The target was a DUF2511 domain-containing protein from Streptomyces, possibly a single domain of the full protein.

Target sequence: MRTTTPGAAVAAALLLALTTTACTEEEPENEPLPVSSRDFPDGQWPFTVDAGNLTCEEVSVGTALLLEVGGTTYVLNGPATILAEEMGWERMHLIWADDPADSRNKIPTTAVENYAKEHC

The starting design was a 66-residue minibinder: SKLKRLFKNYLKEIVEEPKLFPPEQIRDAVYLYYNYFKDDDDDDDDDDKKELEELVEEIIEILKSQ

Computed backbone of the complex, before any changes:
Amino acid sequence: MRTTTPGAAVAAALLLALTTTACTEEEPENEPLPVSSRDFPDGQWPFTVDAGNLTCEEVSVGTALLLEVGGTTYVLNGPATILAEEMGWERMHLIWADDPADSRNKIPTTAVENYAKEHC
Amino acid sequence: SKLKRLFKNYLKEIVEEPKLFPPEQIRDAVYLYYNYFKDDDDDDDDDDKKELEELVEEIIEILKSQ
């Protein structure tokens, strides 16, 4: 009884769990990607919202970059912005944060744009 | 076409209120013009084509000023 059941089943289950995790990490680039201010160096998260889901959607003029926050989708690049009114997407400036060190400026979106390039 | 009209509206929005757009979206406007709209196969009239060219030129000047 002791020789046949626990060891082989446990090893197979662990391999399946690792495989499932690896498959999740290798999902297509169009899968939503959770992002938050904690994923970026201090001062490089440009939004007044703390977190959202980053998605990349192929459209007729390239790849639309989107941030979904609750039930609202915000456009992050040109292809998305061109289609915003038609798709019911909101403009980025509604969540674009002022630089806390200088309210004349906005926090640059560069870090988020670079992050998106790695996942699209 | 509808897509060309939407693109023209996008260019006009940038020219009217450039502070509402991150530089990356403004650069996207130039990229999209040259890759999707400059050599459109549609039979556009000369006035429409010239308006689009003028908007893109203004956007390039906005980018230089940043």

The site centered on a helical stretch of the target bearing Gly78, Pro79, Thr81 and Ile82, with Val61, Leu76 and Asn77 in nearby loops. It extended to Glu86, Arg91, Met92, His93, Trp96 and Glu113. The binder met this surface with its first two helices and the loop between them.

All structures and binding outcomes here are computed predictions, with no experimental measurements behind them. Each variant was made from and compared with the reference, the best design so far, initially the starting design.

## Variant 1: F7V+Y10W+Q25H

In binder helix 1, Phe7 rested on target Ile82, and Tyr10 covered target Gly78, Thr81 and Ile82. Gln25, in helix 2, lay against target Leu76 and Asn77, hydrogen bonding to the Leu76 backbone and Thr81. Together, the mutations were predicted to impair binding.

Val7 and Trp10 kept the same partners, while His25 bonded to the Leu76 and Asn77 backbone and reached target Met92, but lost Thr81. Binder Phe37 also left target Val61. No single mutation could be blamed.

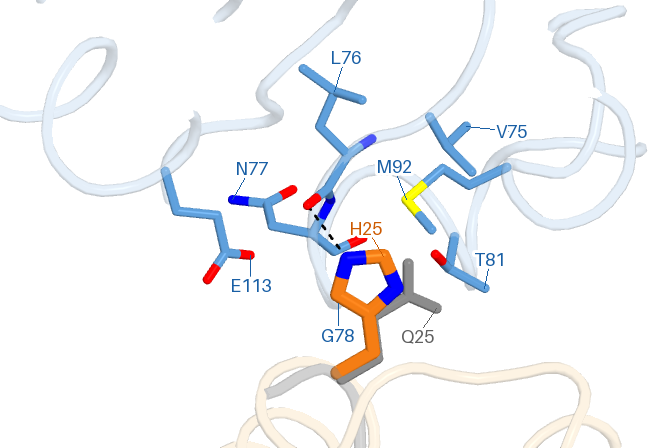
Q25H near target Leu76, Asn77, Thr81 and Met92, with the old binder laid onto the new pose, the old side chain gray, the new one orange and target residues blue. In every panel, a dashed line is a polar contact in that particular model; a bond that most other predictions lack is treated as absent in the text.

## Variant 2: E13Q

Glu13 in binder helix 1 formed a salt bridge with target Arg91. With the neutral amide, predicted binding was essentially unchanged. Gln13 hydrogen bonded to the same arginine, suggesting that the charge itself added little.

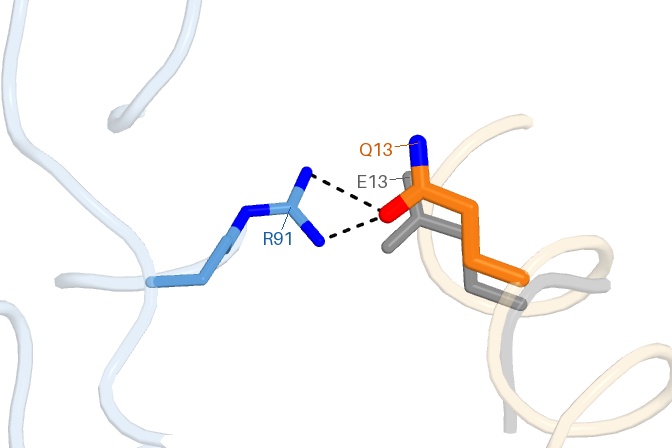
E13Q beside target Arg91.

## Variant 3: F21E

Phe21, in the binder's loop, only grazed target Thr81 and Trp96. Glutamate here was computed to be unfavorable. Glu21 gained a salt bridge to target Arg91, while binder Tyr10 lost contact with target Gly78. The ion pair may not have repaid the cost of replacing a hydrophobic ring with a charge that prefers water.

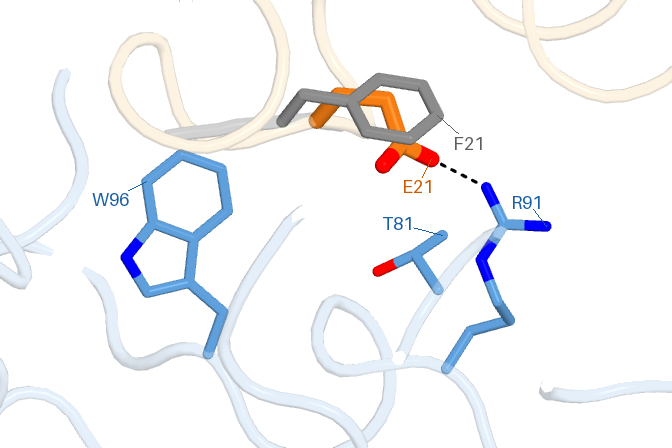
F21E with target Thr81, Arg91 and Trp96.

## Variant 4: L20Y

The neighboring binder loop residue, Leu20, leaned on target His93. Tyrosine made no appreciable difference to predicted binding. It met the same histidine, and the larger ring found no additional partner.

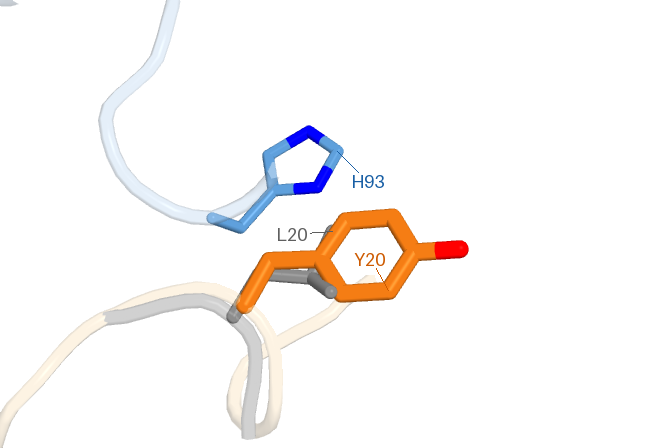
L20Y beside target His93.

## Variant 5: L32I

Leu32 in binder helix 2 sat against target Val61, Gly78 and Pro79. Its isomer was predicted to improve binding, and this variant became the reference.

Ile32 kept Val61 and Pro79 but exchanged Gly78 for target Ile82. Moving the branch closer to the backbone probably fitted this hydrophobic patch better, since Ile82 offers a nonpolar side chain where glycine offers only backbone.

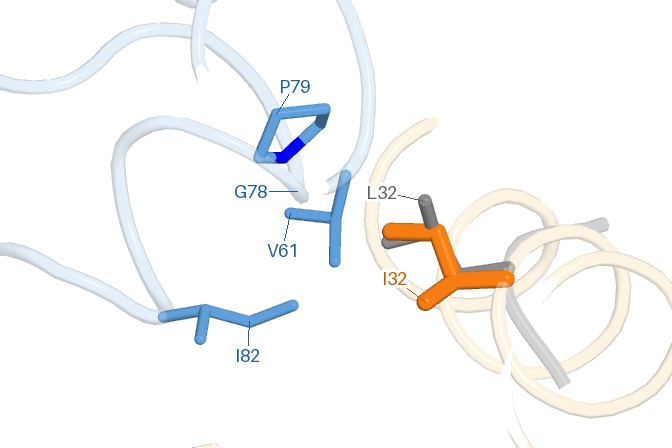
L32I among target Val61, Gly78, Pro79 and Ile82.

## Variant 6: L20V+Q25L+D28S

Binder Leu20 touched target His93, and Gln25 bonded to target Leu76 and Thr81. Asp28, a turn further along helix 2, hydrogen bonded to the target's Gly78 backbone. Predicted binding was reduced.

Val20 still reached His93, but Leu25 retained only a contact with target Asn77, and Ser28 scarcely reached the surface. Leucine's side chain cannot hydrogen bond and serine is short, so the lost polar anchors were a likely cause, although the mutations were not separated.

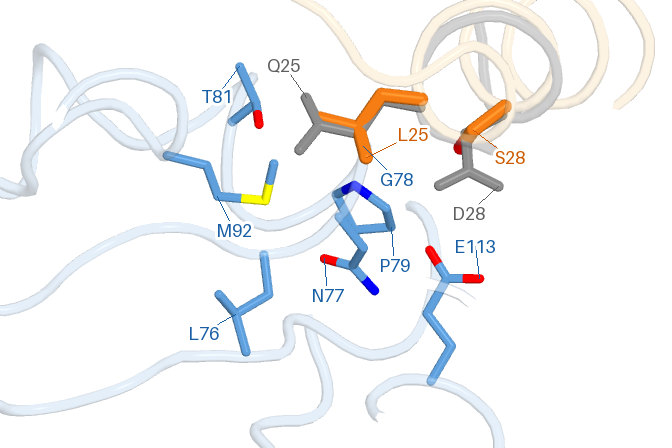
Q25L and D28S near target Leu76, Asn77, Gly78 and Thr81.

## Variant 7: Y10F+E24S+Y36I

Binder Tyr10 lay over target Gly78, Thr81 and Ile82. In helix 2, Glu24 hydrogen bonded to target Thr110 but sat close to the like charge of target Glu113, and Tyr36 touched target Val61. The combination was computed to be favorable and was carried forward with L32I as the reference.

Phe10 and Ile36 kept their predecessors' partners, Ser24 hydrogen bonded to Glu113, and binder Pro22 lost target Thr109. Trading repulsion for a hydrogen bond was a plausible explanation, but the other two mutations may have contributed.

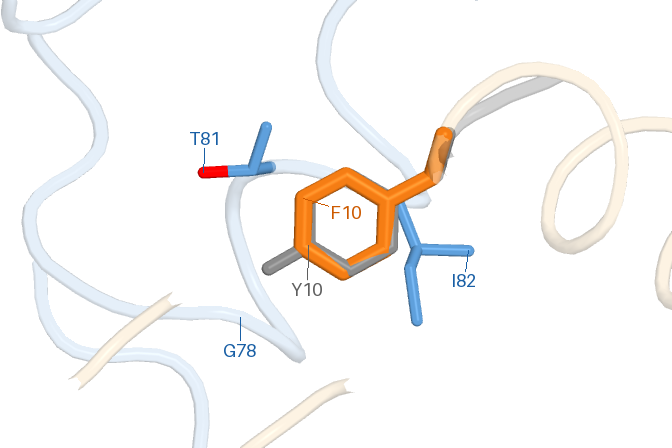
Y10F against target Gly78, Thr81 and Ile82.

## Variant 8: E13A

Binder Glu13 still paired with target Arg91. Cutting it back to alanine was computed to be neutral. Ala13 hardly reached the arginine, so the salt bridge appeared dispensable, as often happens where water competes for both charges.

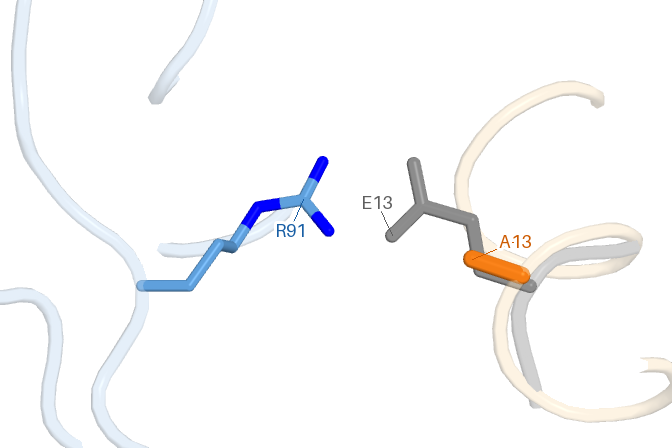
E13A beside target Arg91.

## Variant 9: K4S+D47E+S65A

Binder Lys4 in helix 1, and Asp47 and Ser65 in helix 3, had no persistent target contact. Predicted binding stayed about the same. Their replacements likewise remained out of the interface.

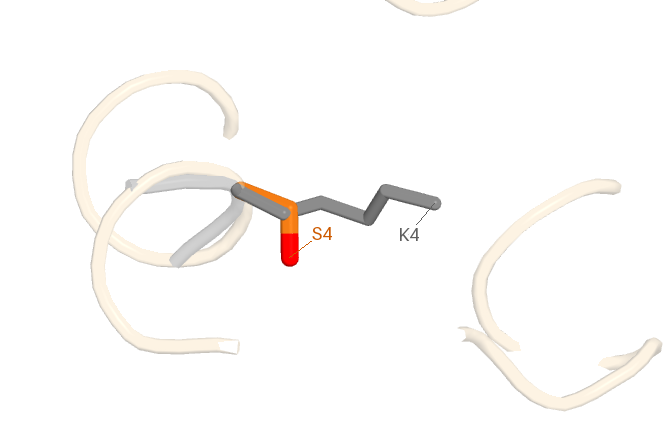
K4S, with no target residue close enough to draw.

## Variant 10: L6K+F10L+I32V

Leu6 in binder helix 1 rested on target Glu86. Binder Phe10 covered target Gly78, Thr81 and Ile82, and binder Ile32 met target Val61, Pro79 and Ile82. These mutations were predicted to impair binding severely.

Leu10 lost Gly78 and Val32 lost Pro79. Lys6 formed a salt bridge with target Glu85, while the one between binder Lys2 and Glu86 disappeared. Shrinking two central hydrophobic residues probably loosened the packing, though the rearranged charges could have shared the blame.

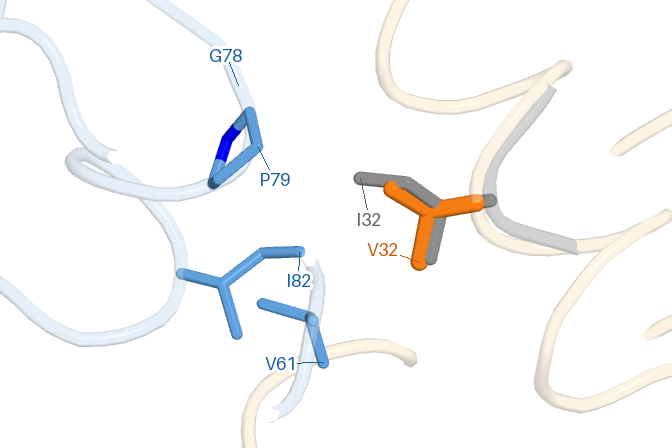
I32V among target Val61, Gly78, Pro79 and Ile82.

## Variant 11: L20Y

Binder Leu20, against target His93, was again replaced by tyrosine, now in the updated reference. Predicted binding was effectively unchanged. Tyr20 kept the histidine contact, and its extra bulk apparently offered nothing.

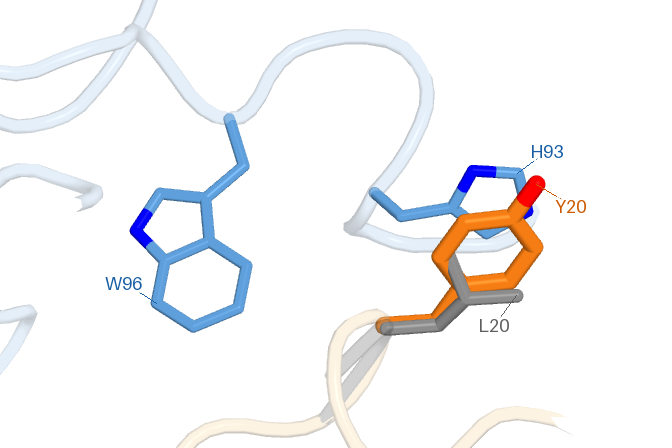
L20Y with target His93 and Trp96.

## Variant 12: Q25H

Binder Gln25 bridged the target's Leu76 backbone and Thr81. On its own, histidine was computed to be neutral.

His25 gave up Thr81 but bonded to the backbone of target Leu76 and Asn77 and touched Met92, while binder Pro22 regained target Thr109. One set of polar contacts seemed to substitute for another. This pointed toward F7V or Y10W as the liability in variant 1, although the background differed.

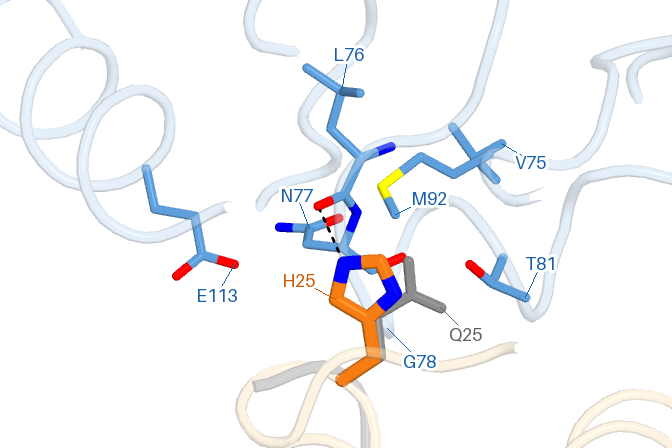
Q25H near target Leu76, Asn77, Thr81 and Met92.

## Variant 13: D48E+E58Q+E61Q

Asp48, Glu58 and Glu61 lay in binder helix 3, without lasting target contacts. The mutations had no clear effect on predicted binding. The new residues found no partners either, so the two charges removed seemed unimportant to recognition.

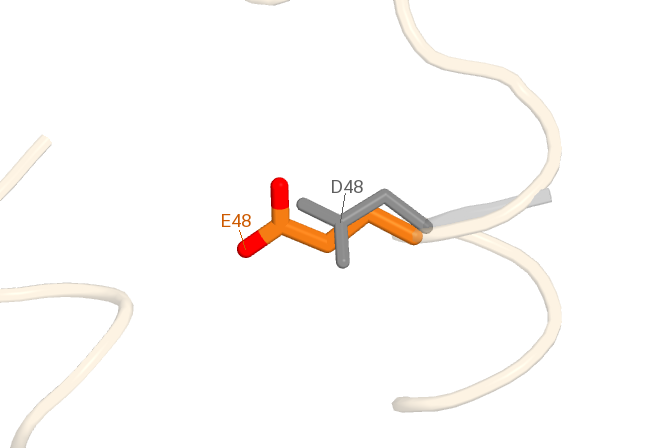
D48E, with no target residue near enough to show.

## Variant 14: E13Q

Glutamine again replaced binder Glu13, the salt bridge partner of target Arg91. Predicted binding remained level with the reference. Gln13 made a hydrogen bond instead, and the result agreed with the tolerance of alanine here.

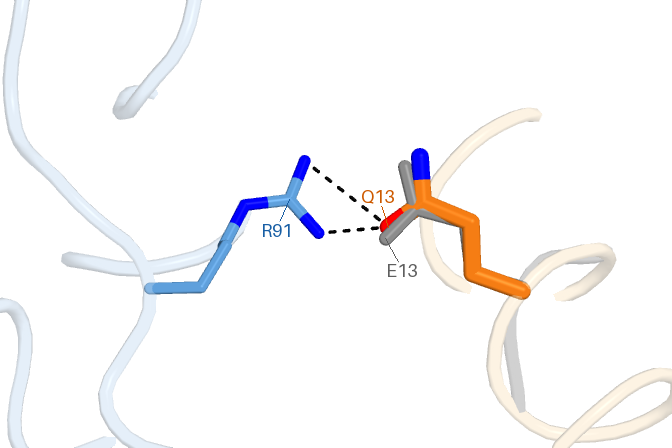
E13Q next to target Arg91.

## Variant 15: L3P

Leu3, near the start of binder helix 1, touched target Val61. Proline was predicted neither to improve nor to impair binding. Pro3 only brushed target Ser60, and binder Ile32 also lost Val61. Proline is often accommodated in a helix's first turn, but the contacts did not explain why the lost packing cost so little.

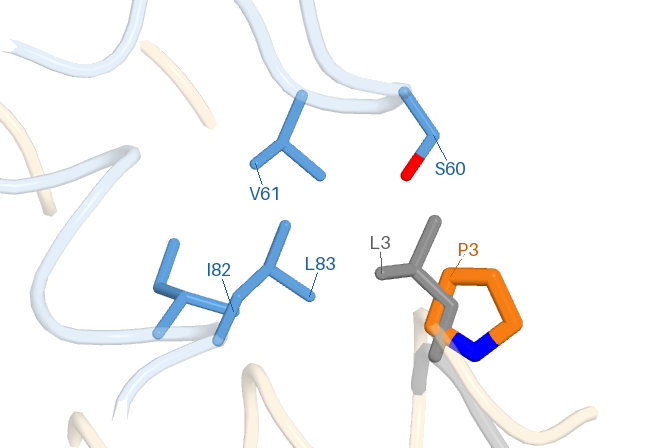
L3P near target Ser60, Val61, Ile82 and Leu83.

## Variant 16: I26M+I36Y+K64A

Binder Ile36 contacted target Val61, whereas Ile26 in helix 2 and Lys64 in helix 3 had no stable target partner. The set was computed to be neutral. The restored Tyr36 also met Val61, suggesting that either side chain served. Binder Gln25 lost its packing against target Leu76 without evident cost.

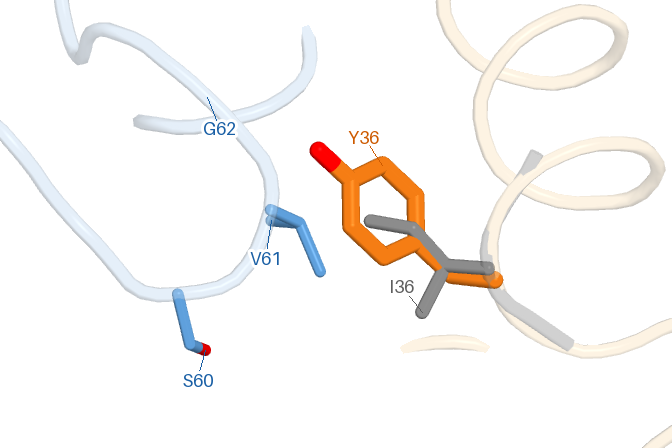
I36Y beside target Ser60, Val61 and Gly62.

## Variant 17: L20N+I36Y+D48E

Binder Leu20 and Ile36 touched target His93 and Val61, respectively, and binder Asp48 lay outside the interface. Predicted binding was much as before. Asn20 and Tyr36 kept those partners, so position 20 apparently did not need a hydrophobic residue. This second return to Tyr36 suggested that the gain in variant 7 owed more to Y10F, E24S or both.

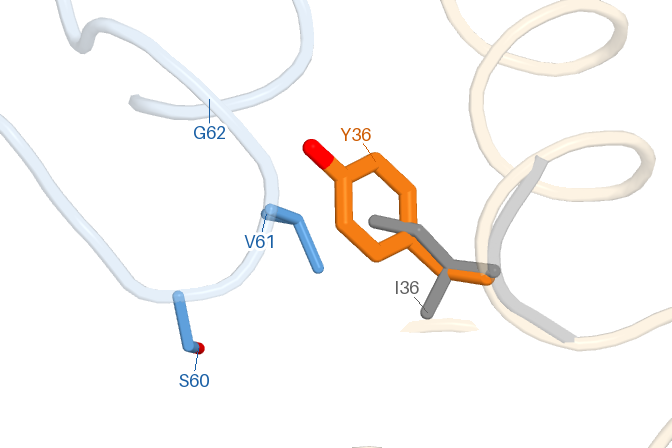
I36Y near target Ser60, Val61 and Gly62.

## Variant 18: L20D+F21V+Q25E

In the binder's loop, Leu20 rested on target His93 and Phe21 skimmed target Thr81 and Trp96. Binder Gln25 bonded to Thr81 and the target's Leu76 backbone. The combination was computed to be unfavorable.

Asp20 and Val21 made only glancing contacts. Glu25 kept the Thr81 bond and lay against target Asn77 and Gly78, but lost Leu76, probably because a carboxylate cannot donate a hydrogen bond to a backbone carbonyl. Poorer loop packing may also have contributed.

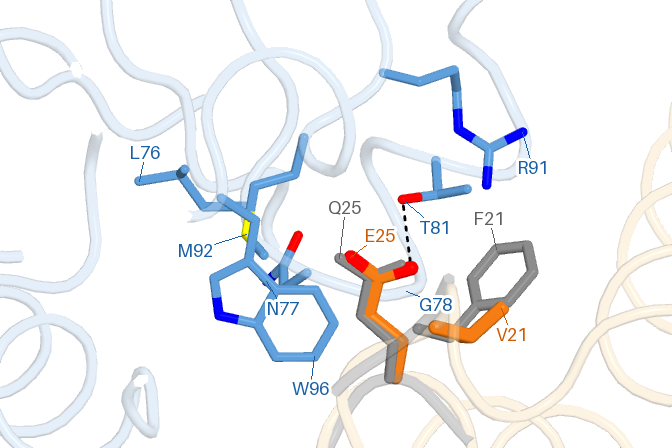
Q25E and F21V with target Leu76, Asn77, Thr81 and Trp96.

## The final design

Variant 7 was the best overall, carrying Y10F+E24S+L32I+Y36I relative to the start. Its predicted binding was greatly improved over the starting design, and its interface was modelled with confidence.

Final sequence: SKLKRLFKNFLKEIVEEPKLFPPSQIRDAVYIYYNIFKDDDDDDDDDDKKELEELVEEIIEILKSQ

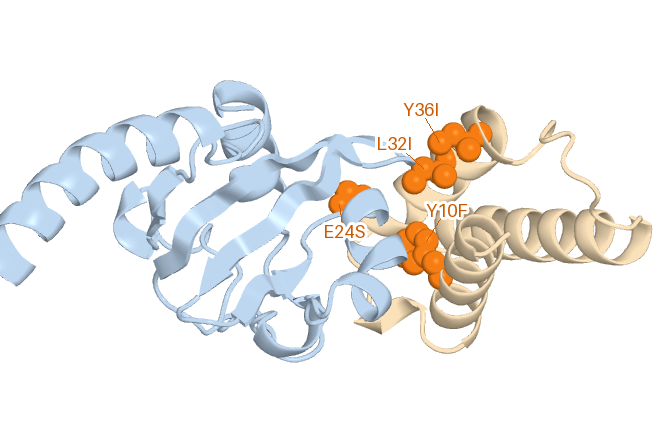
The final complex, with the target pale blue, the binder pale orange and side chains that differ from the start as orange spheres.

## What this target wants from a binder

The predictions favored close hydrophobic packing over the target's Gly78 to Ile82 stretch, supplied by binder Phe7, Phe10 and Ile32. Isoleucine at 32 was the only individually demonstrated gain. Combinations that shrank these residues, or put tryptophan at 10, were unfavorable.

Beside that patch, the predictions favored polar anchors: a donor such as glutamine or histidine at binder position 25 for the target's Leu76 backbone, aspartate at 28 for the Gly78 backbone, and serine at 24 facing target Glu113. The evidence for 24 and 28 came only from combined mutations.

The periphery was more forgiving. Binder position 13 did not need its charge, 20 accepted leucine, tyrosine or asparagine, and 36 took isoleucine or tyrosine, while the helix 3 mutations made no evident difference. The predictions argued against glutamate at 21, against combinations that removed the donor at 25, and against giving up hydrophobic bulk for a new salt bridge.